Nanobody substitutions against 4a-hydroxytetrahydrobiopterin dehydratase

The site on this enzyme, from a Deltaproteobacteria bacterium, mixes nonpolar helical surface with charged side chains and exposed loop backbone. A binder must cover the greasy parts without stranding polar groups that would otherwise be solvated. All structures here, and all gains and losses in binding, are computed estimates rather than measurements.

Target: MQKTSDIDAMTTLTVSRDGLTREELAHELQLLGKRWSVVSGELRLELLGTMAKTGMVAAFAGALAEEINHHPRILLEYAGLRLMVHTQDATTVTVMDLVYAARLEQWLRSNTWPEKR

Starting nanobody: QVQLVESGGGLVQAGGSLKVSCAASGRTISDYAMAWFRQAPGKEREFVSGINSDGSTNYADSVKGRFTISRDNTKNTVSLQMDSLKPEDTAVYYCAAFLWRRVPISSPKFALYWGQGTQVTVSS

Computed backbone of the complex, before any changes:
Amino acid sequence: MQKTSDIDAMTTLTVSRDGLTREELAHELQLLGKRWSVVSGELRLELLGTMAKTGMVAAFAGALAEEINHHPRILLEYAGLRLMVHTQDATTVTVMDLVYAARLEQWLRSNTWPEKR
Amino acid sequence: QVQLVESGGGLVQAGGSLKVSCAASGRTISDYAMAWFRQAPGKEREFVSGINSDGSTNYADSVKGRFTISRDNTKNTVSLQMDSLKPEDTAVYYCAAFLWRRVPISSPKFALYWGQGTQVTVSS
């Protein structure tokens, strides 16, 4: 029996509520792409489109929120969708905000709003 | 844009070996903790193995001693060498990237990026 312990710091960590550093945030925001921005400490997504198309985004956004237990505010209007995600009591963008945004952006590129060429 | 693409899956006899690889683009993987997950039909996606940015590794109990995770920062790849394969290892194997060591990489909900998966089938 020469197996590594089944307890490892990587697998037993609790999620940090600390915000990203300015450098980390800038780099990850660039990877997310131009439809994402930081406004008042929140990650914000802006999409233009018909309500039928943006409604599909809102449905996925809700399912993702339940999957990772991190919930955005979503404004669905005639001309488009605005989504804002932040962490309660955080003054800066956190890891969970970024995880949410990265997952949603990956879905957008694959299913509804591919990145432009 | 970070993209993860798995390869190397296939059909192999029980007791055999297979290596799956995950090629990353858009960012060097040296900044991420990387992990392999697998999902068999009708089951939830489960952690297989992880490798942190500092090189430390972890393995699910069911694969310890049989599987070896490694990274090659020059090729921007993460690999999983799978030896002594069993039919129970049959699954789609997914590569995932995690921003920090401080999140539990055994939980799929904290992954920033996922690959699309590669099928591994172990016949008896």
């Amino acid at each position: 029996m020469q197996k590594t312990s089944d307890i490892d710091a990587m697998t037993t960590l609790t999620v940090s509520r600390d915000g990203l550093t300015r450098e980390e945030l800038a780099h990850e925001l660039q990877l997310l792409g131009k439809r994402w921005s930081v406004v008042s400490g929140e990650l914000r997504l802006e999409l233009l489109g018909t309500m039928a198309k943006t409604g599909m985004v809102a449905a996925f956004a809700g399912a993702l929120a339940e999957e990772i237990n991190h919930h955005p505010r979503i404004l669905l209007e005639y001309a488009g969708l605005r989504l804002m995600v932040h962490t309660q009591d955080a003054t800066t963008v956190t890891v969970m905000d970024l995880v949410y945004a990265a997952r949603l952006e990956q879905w957008l590129r694959s299913n509804t709003w591919p990145e432009k060429r | 844009q970070v993209q993860l693409v798995e390869s190397g899956g296939g059909l192999v006899q029980a007791g055999g070996s297979l290596k799956v690889s995950c090629a990353a683009s858009g960012r060097t993987i040296s900044d991420y903790a990387m992990a392999w997950f697998r999902q068999a039909p009708g089951k939830e996606r489960e952690f297989v193995s992880g490798i942190n940015s500092d090189g430390s590794t972890n393995y699910a109990d069911s694969v310890k001693g049989r599987f070896t995770i490694s990274r090659d920062n020059t090729k921007n790849t993460v690999s999983l060498q799978m030896d002594s394969l069993k039919p129970e290892d049959t699954a789609v194997y997914y590569c995932a990237a995690f921003l920090w060591r401080r999140v539990p990489i055994s939980s799929p909900k904290f992954a920033l990026y996922w690959g699309q998966g590669t099928q591994v089938t172990v016949s008896s």

Numbering runs sequentially along each chain, without an antibody scheme. The starting nanobody engages the target largely through CDR3, with help from CDR1, CDR2 and the framework. Each design is compared with the parent, the best sequence so far.

1. Tyr32Arg/Trp100Ser/Phe110Leu is predicted to bind far more weakly. In the parent, CDR3 Phe110 lies against target Val15 and Met96, CDR1 Tyr32 grazes target Glu28 and Leu31, and Trp100 has no persistent partner. The variant cannot be placed reliably, so its contacts offer no explanation.

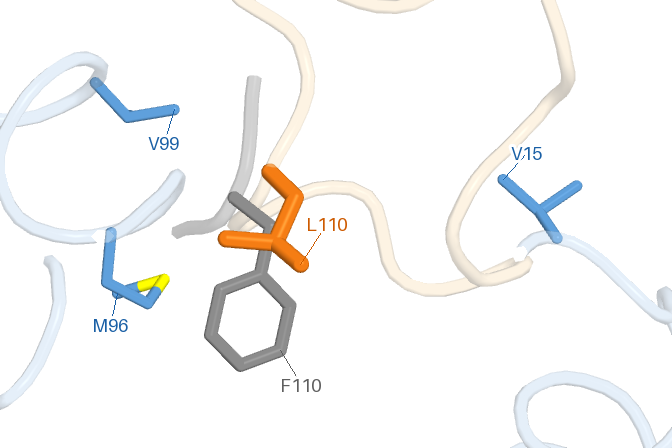
Phe110Leu near target Val15, Met96 and Val99, with the old side chain gray, the new one orange and target residues blue. Only one of the repeated predictions is pictured each time, with dashes for its possible hydrogen bonds; the description keeps to bonds found in a majority of the models.

2. For Val103Ile/Lys109Ile/Phe110Leu, computed binding drops sharply. Within the parent's CDR3, Val103 skims a nonpolar patch including target Val15, and Lys109 rests against target Ile68. Isoleucine seems reasonable for both surroundings, yet no dependable complex emerges. Phe110Leu is common to both designs so far but is never tested alone.

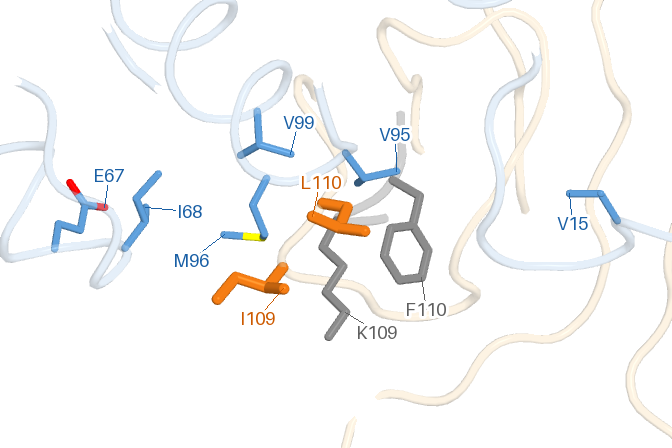
Phe110Leu and Lys109Ile beside target Val15, Ile68 and Met96.

3. Arg102Leu/Ala111Gly/Leu112Tyr has a strongly negative predicted effect, with no trustworthy binding mode. In the parent's CDR3, Arg102 meets target Ser16, Ala111 is peripheral, and Leu112 nestles against target Leu98, Val99 and Ala102. Tyrosine may be too bulky for that helical surface, and glycine may loosen the loop.

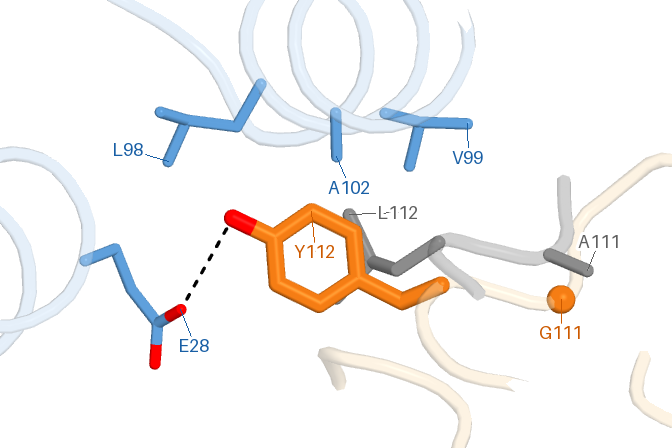
Leu112Tyr and Ala111Gly near target Leu98, Val99 and Ala102.

4. Asn52Gln/Leu99Asp/Arg101Ile is predicted to bind much worse, and its placement is uncertain. CDR2 Asn52 originally contacts target Met10, while CDR3 Arg101 only brushes target Leu13. Binder Leu99 sits against target Glu28, so an aspartate there could bring like charges together.

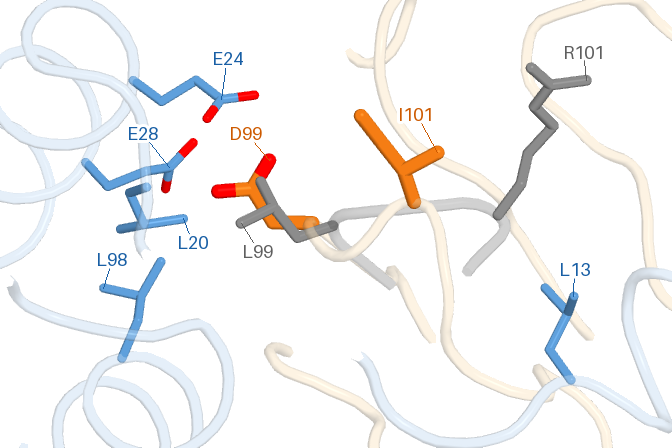
Leu99Asp and Arg101Ile, overlaid on the parent's pose, near target Leu13, Glu24 and Glu28.

5. With Thr57Asn/Asn58Ser/Trp100Lys, computed binding goes up, and this becomes the parent. In CDR2, Ser58 hydrogen-bonds to target Asp8, replacing Asn58's bond to target Thr11. Position 57 stays marginal, and CDR3 position 100 remains unengaged. Elsewhere, binder Tyr32 gains a hydrogen bond to target Glu28, and framework Asp61 no longer sits near target Asp6. Relief of that repulsion may contribute, although no substitution can be credited individually.

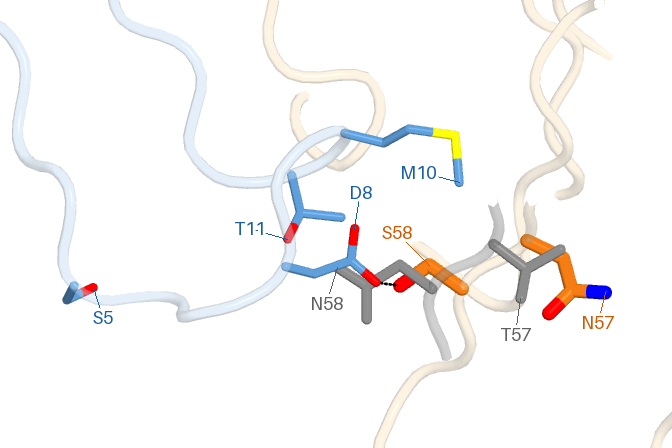
Asn58Ser and Thr57Asn beside target Asp8, Met10 and Thr11.

6. Tyr32Phe/Ser58Gln/Ser106Asn is predicted to bind more weakly. Phenylalanine lacks the hydroxyl that bonded to target Glu28, Gln58 loses target Asp8, and CDR3 Asn106 gives up the serine's bond to the backbone of target Thr11. Binder Gln1 and Arg27 also lose hydrogen bonds. A new bond from binder Arg102 to the backbone of target Gly19 apparently cannot compensate.

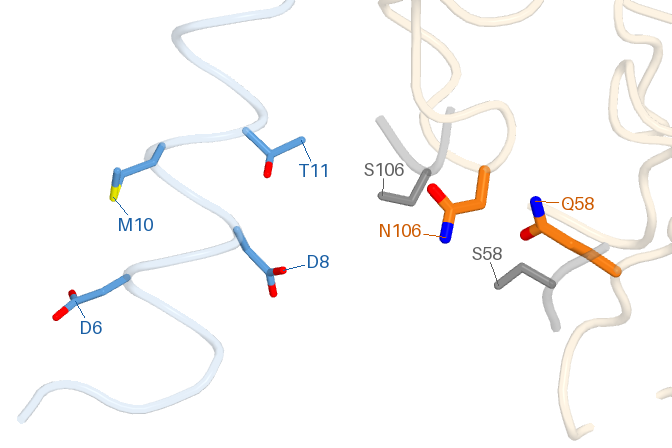
Ser58Gln and Ser106Asn near target Asp8, Met10 and Thr11.

7. The predicted effect of Arg27Lys/Ile51Met/Phe110Gly is strongly negative, and the complex is left undefined. The parent's CDR1 Arg27 bonds to target His27 and leans on target Leu31, while CDR2 Ile51 is peripheral. Glycine at 110 removes the entire side chain covering target Val15 and Met96, plausibly a costly loss of nonpolar burial.

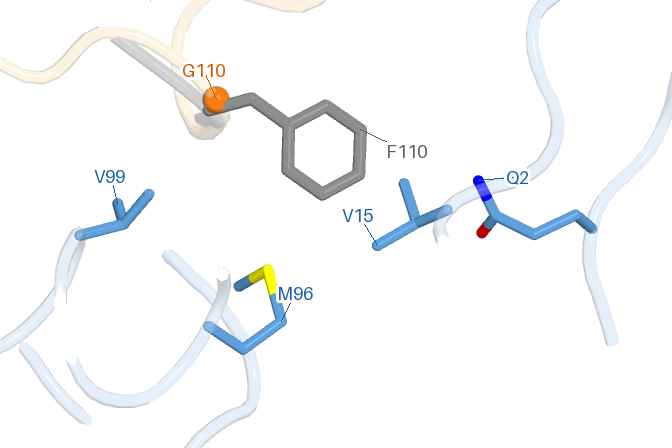
Phe110Gly, overlaid on the parent's pose, near target Val15, Met96 and Val99.

8. Computed binding falls steeply for Tyr32Asp/Ile105Leu/Tyr113Glu, which has no reliable orientation. Aspartate replaces a hydrogen-bond donor to target Glu28 with a potentially repulsive charge. In CDR3, glutamate replaces the ring resting on target Ala102, and leucine alters the residue pairing backbone to backbone with target Met10.

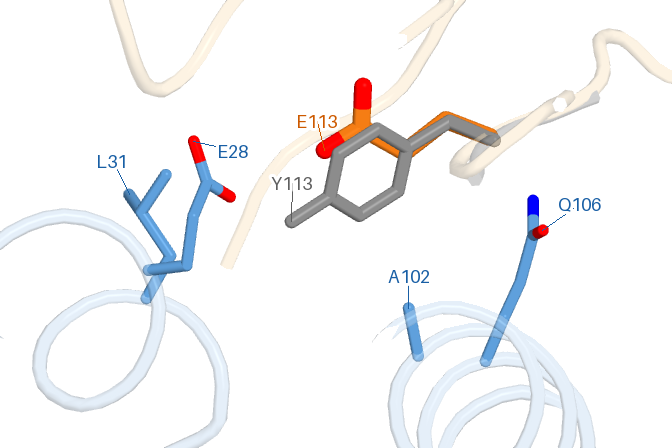
Tyr113Glu, overlaid on the parent's pose, near target Glu28, Leu31 and Ala102.

9. Pro104Arg/Ile105Met/Ser106Thr is predicted to bind worse. This CDR3 stretch loses its backbone pairing with target Met10 and its hydrogen bond to target Thr11, and Met105 and Thr106 instead touch target Ile7 and Asp8. Arg104 only grazes the target, whereas proline fitted against its Thr11, Leu13 and Val15. The proline ring may supply both fit and loop rigidity.

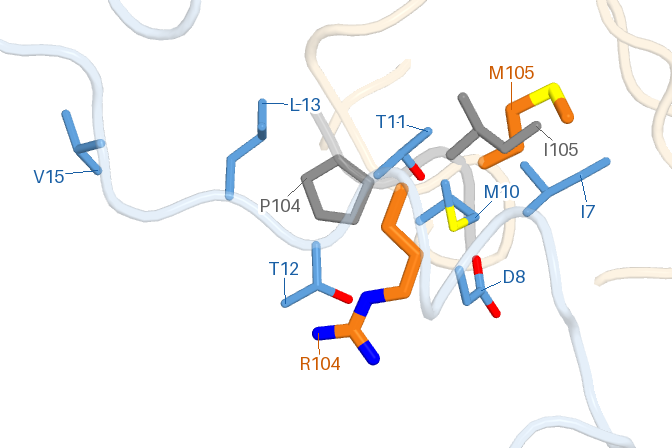
Pro104Arg and Ile105Met near target Ile7, Met10, Thr11 and Val15.

10. For Tyr32Arg/Pro104Met/Tyr113Leu, computed binding goes down substantially. Arg32 forms a salt bridge with target Glu28, but the nanobody repositions. Met104 meets target Asp8 and Thr12 instead of the patch around Val15, and Leu113 trades target Ala102 for Leu31. Binder Phe47 and Asn52 also disengage. The new polar contacts seem insufficient to offset these changes.

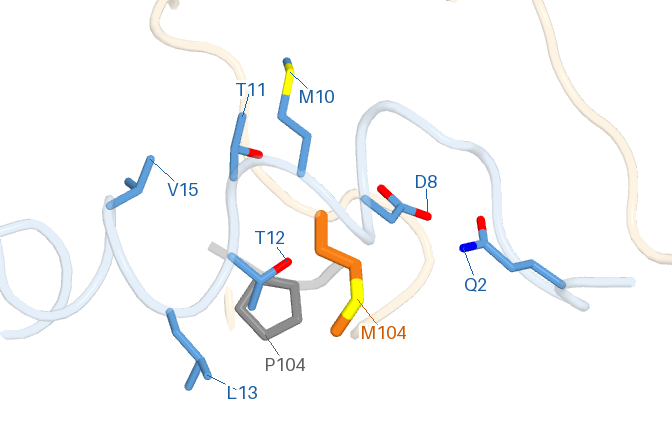
Pro104Met near target Asp8, Thr12 and Val15.

11. Tyr32Arg/Ser107Asp/Phe110Leu is predicted to bind more tightly and is carried forward. Arg32 again pairs with target Glu28, Leu110 now lies against target Ser16, and CDR3 Asp107 has no lasting partner. The nanobody settles differently, losing hydrogen bonds from its Gln1 and Arg27. However, its unchanged Arg101 now forms salt bridges with target Asp18 and Glu24 and bonds to the backbone of target Gly19. This charge pairing plausibly drives the gain. Arg32 and Leu110 both appear in design 1, so their value seems to depend on context.

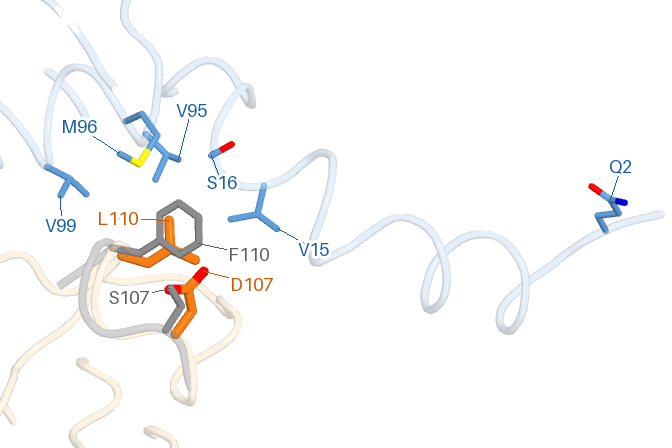
Phe110Leu and Ser107Asp near target Val15, Ser16 and Met96.

12. Arg27Lys/Leu99Gln/Lys100Arg is predicted to bind far worse, with no credible placement. In this parent, Arg27 rests on target Leu31, Lys100 bonds to target His27, and Leu99 contacts target Glu28, Val95 and Leu98. The basic swaps preserve charge, but glutamine introduces a polar amide into a largely nonpolar niche.

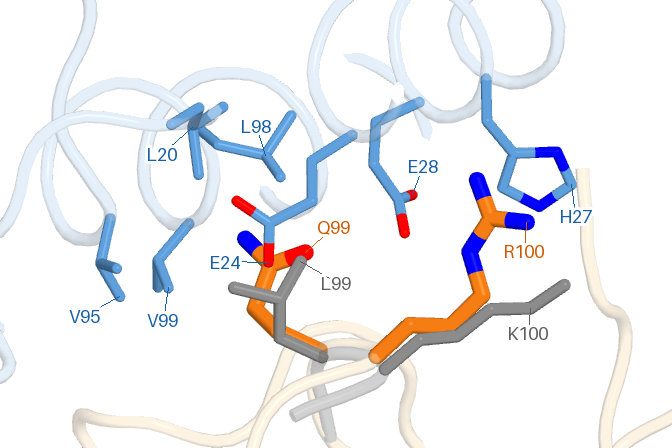
Leu99Gln and Lys100Arg, overlaid on the parent's pose, near target His27, Glu28, Val95 and Leu98.

13. Leu99Gly/Pro104Leu/Leu112Trp has a large negative predicted effect and yields no dependable structure. Both original leucines contact target Leu98, and Pro104 covers target Val15. Glycine could leave a cavity, tryptophan could crowd the helix, and losing proline could relax the loop.

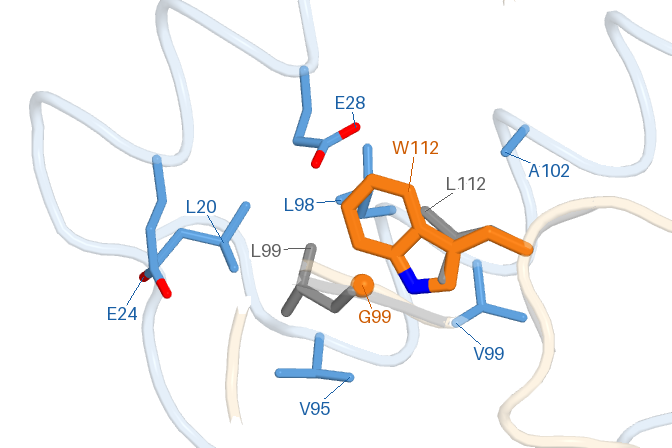
Leu112Trp and Leu99Gly, overlaid on the parent's pose, near target Val95, Leu98 and Ala102.

14. The predicted effect of Lys100Ser/Val103Ile/Lys109Ile is positive, making this the parent. Ser100 gives up target His27, while Ile103 keeps target Val15. Ile109 retains target Ile68 and adds Met96, suggesting that a nonpolar side chain suits this patch. Binder Asp107 gains a hydrogen bond to target Thr12, which binder Leu110 also touches. Both isoleucines appear in design 2, again pointing to context.

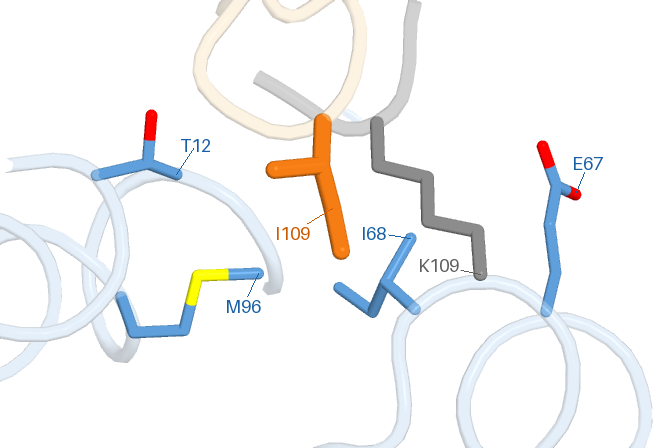
Lys109Ile beside target Thr12, Ile68 and Met96.

15. Ser56Gln/Pro104Leu/Leu112Thr is predicted to bind much more weakly, and its binding mode is unresolved. CDR2 Ser56 has no regular partner to lose, whereas Pro104 contacts target Thr12 and Val15. Threonine at 112 probably covers target Leu98, Val99 and Ala102 poorly. With tyrosine and tryptophan also appearing in weaker predicted designs, leucine's particular shape may matter.

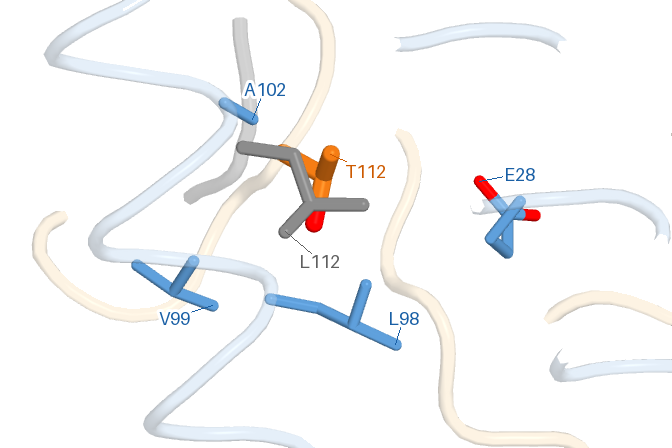
Leu112Thr near target Leu98, Val99 and Ala102.

16. With Ser58Tyr/Leu99Ile/Leu110Phe, computed binding goes down markedly. Position 58 is unengaged before and after. Phe110 broadens its contact to target Val15, Val95 and Met96, but Ile99 keeps only target Leu98, losing Glu28 and Val95. Branching closer to the backbone may spoil the fit at 99, and extra contact at 110 does not rescue the design.

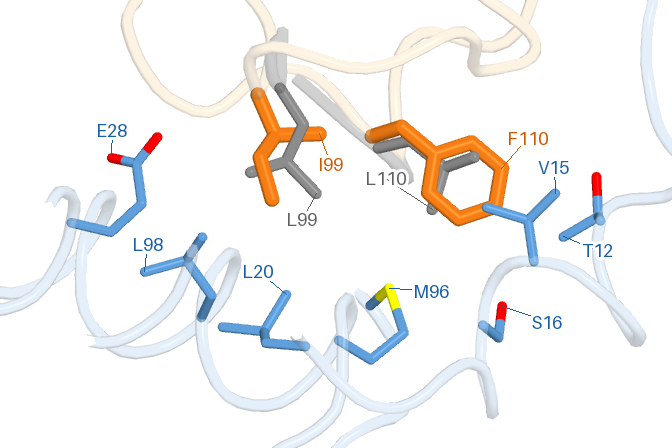
Leu110Phe and Leu99Ile near target Val15, Glu28, Met96 and Leu98.

17. Asn57Tyr/Arg101Lys/Arg102Tyr is predicted to bind considerably worse. Tyr57 and Tyr102 add contacts with target Gln2 and Met10, respectively. Lys101 keeps the salt bridge to target Glu24 but loses Asp18 and the Gly19 backbone. Arginine's broad guanidinium group can probably span these partners where lysine's amine cannot.

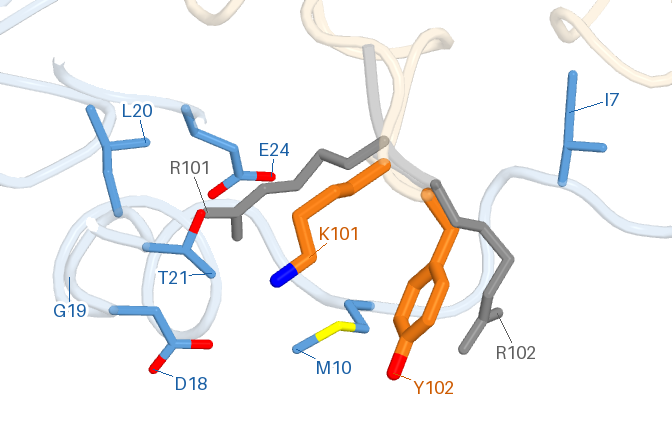
Arg101Lys and Arg102Tyr near target Met10, Asp18, Gly19 and Glu24.

Design 14 is the best overall, with a confidently modelled interface and far better predicted binding than the start. It carries Tyr32Arg/Thr57Asn/Asn58Ser/Trp100Ser/Val103Ile/Ser107Asp/Lys109Ile/Phe110Leu.

Final nanobody: QVQLVESGGGLVQAGGSLKVSCAASGRTISDRAMAWFRQAPGKEREFVSGINSDGSNSYADSVKGRFTISRDNTKNTVSLQMDSLKPEDTAVYYCAAFLSRRIPISDPILALYWGQGTQVTVSS

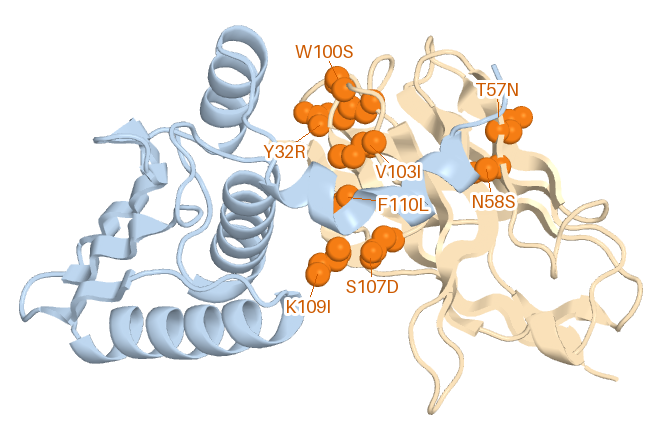
The final complex, with the target pale blue, the binder pale orange and side chains that differ from the start as orange spheres.

The predictions favor a closely fitted, nonpolar CDR3 flanked by arginines. Binder Leu99 and Leu112 cover the target helix running through Val95, Leu98 and Ala102, supported by binder Tyr113 and Trp114. Binder Ile103 and Pro104 cover target Val15, Ile109 meets target Ile68 and Met96, and Leu110 and Asp107 engage target Thr12. Arginine at binder position 32 pairs with target Glu28, and arginine at 101 spans target Asp18, Gly19 and Glu24.

The predictions argue against acidic residues facing target Glu28, against replacing binder Leu99, Pro104 or Leu112, and against lysine at 101. Because substitutions always come in groups, these preferences are inferences, and a residue from a poorly scoring combination may still serve well in another.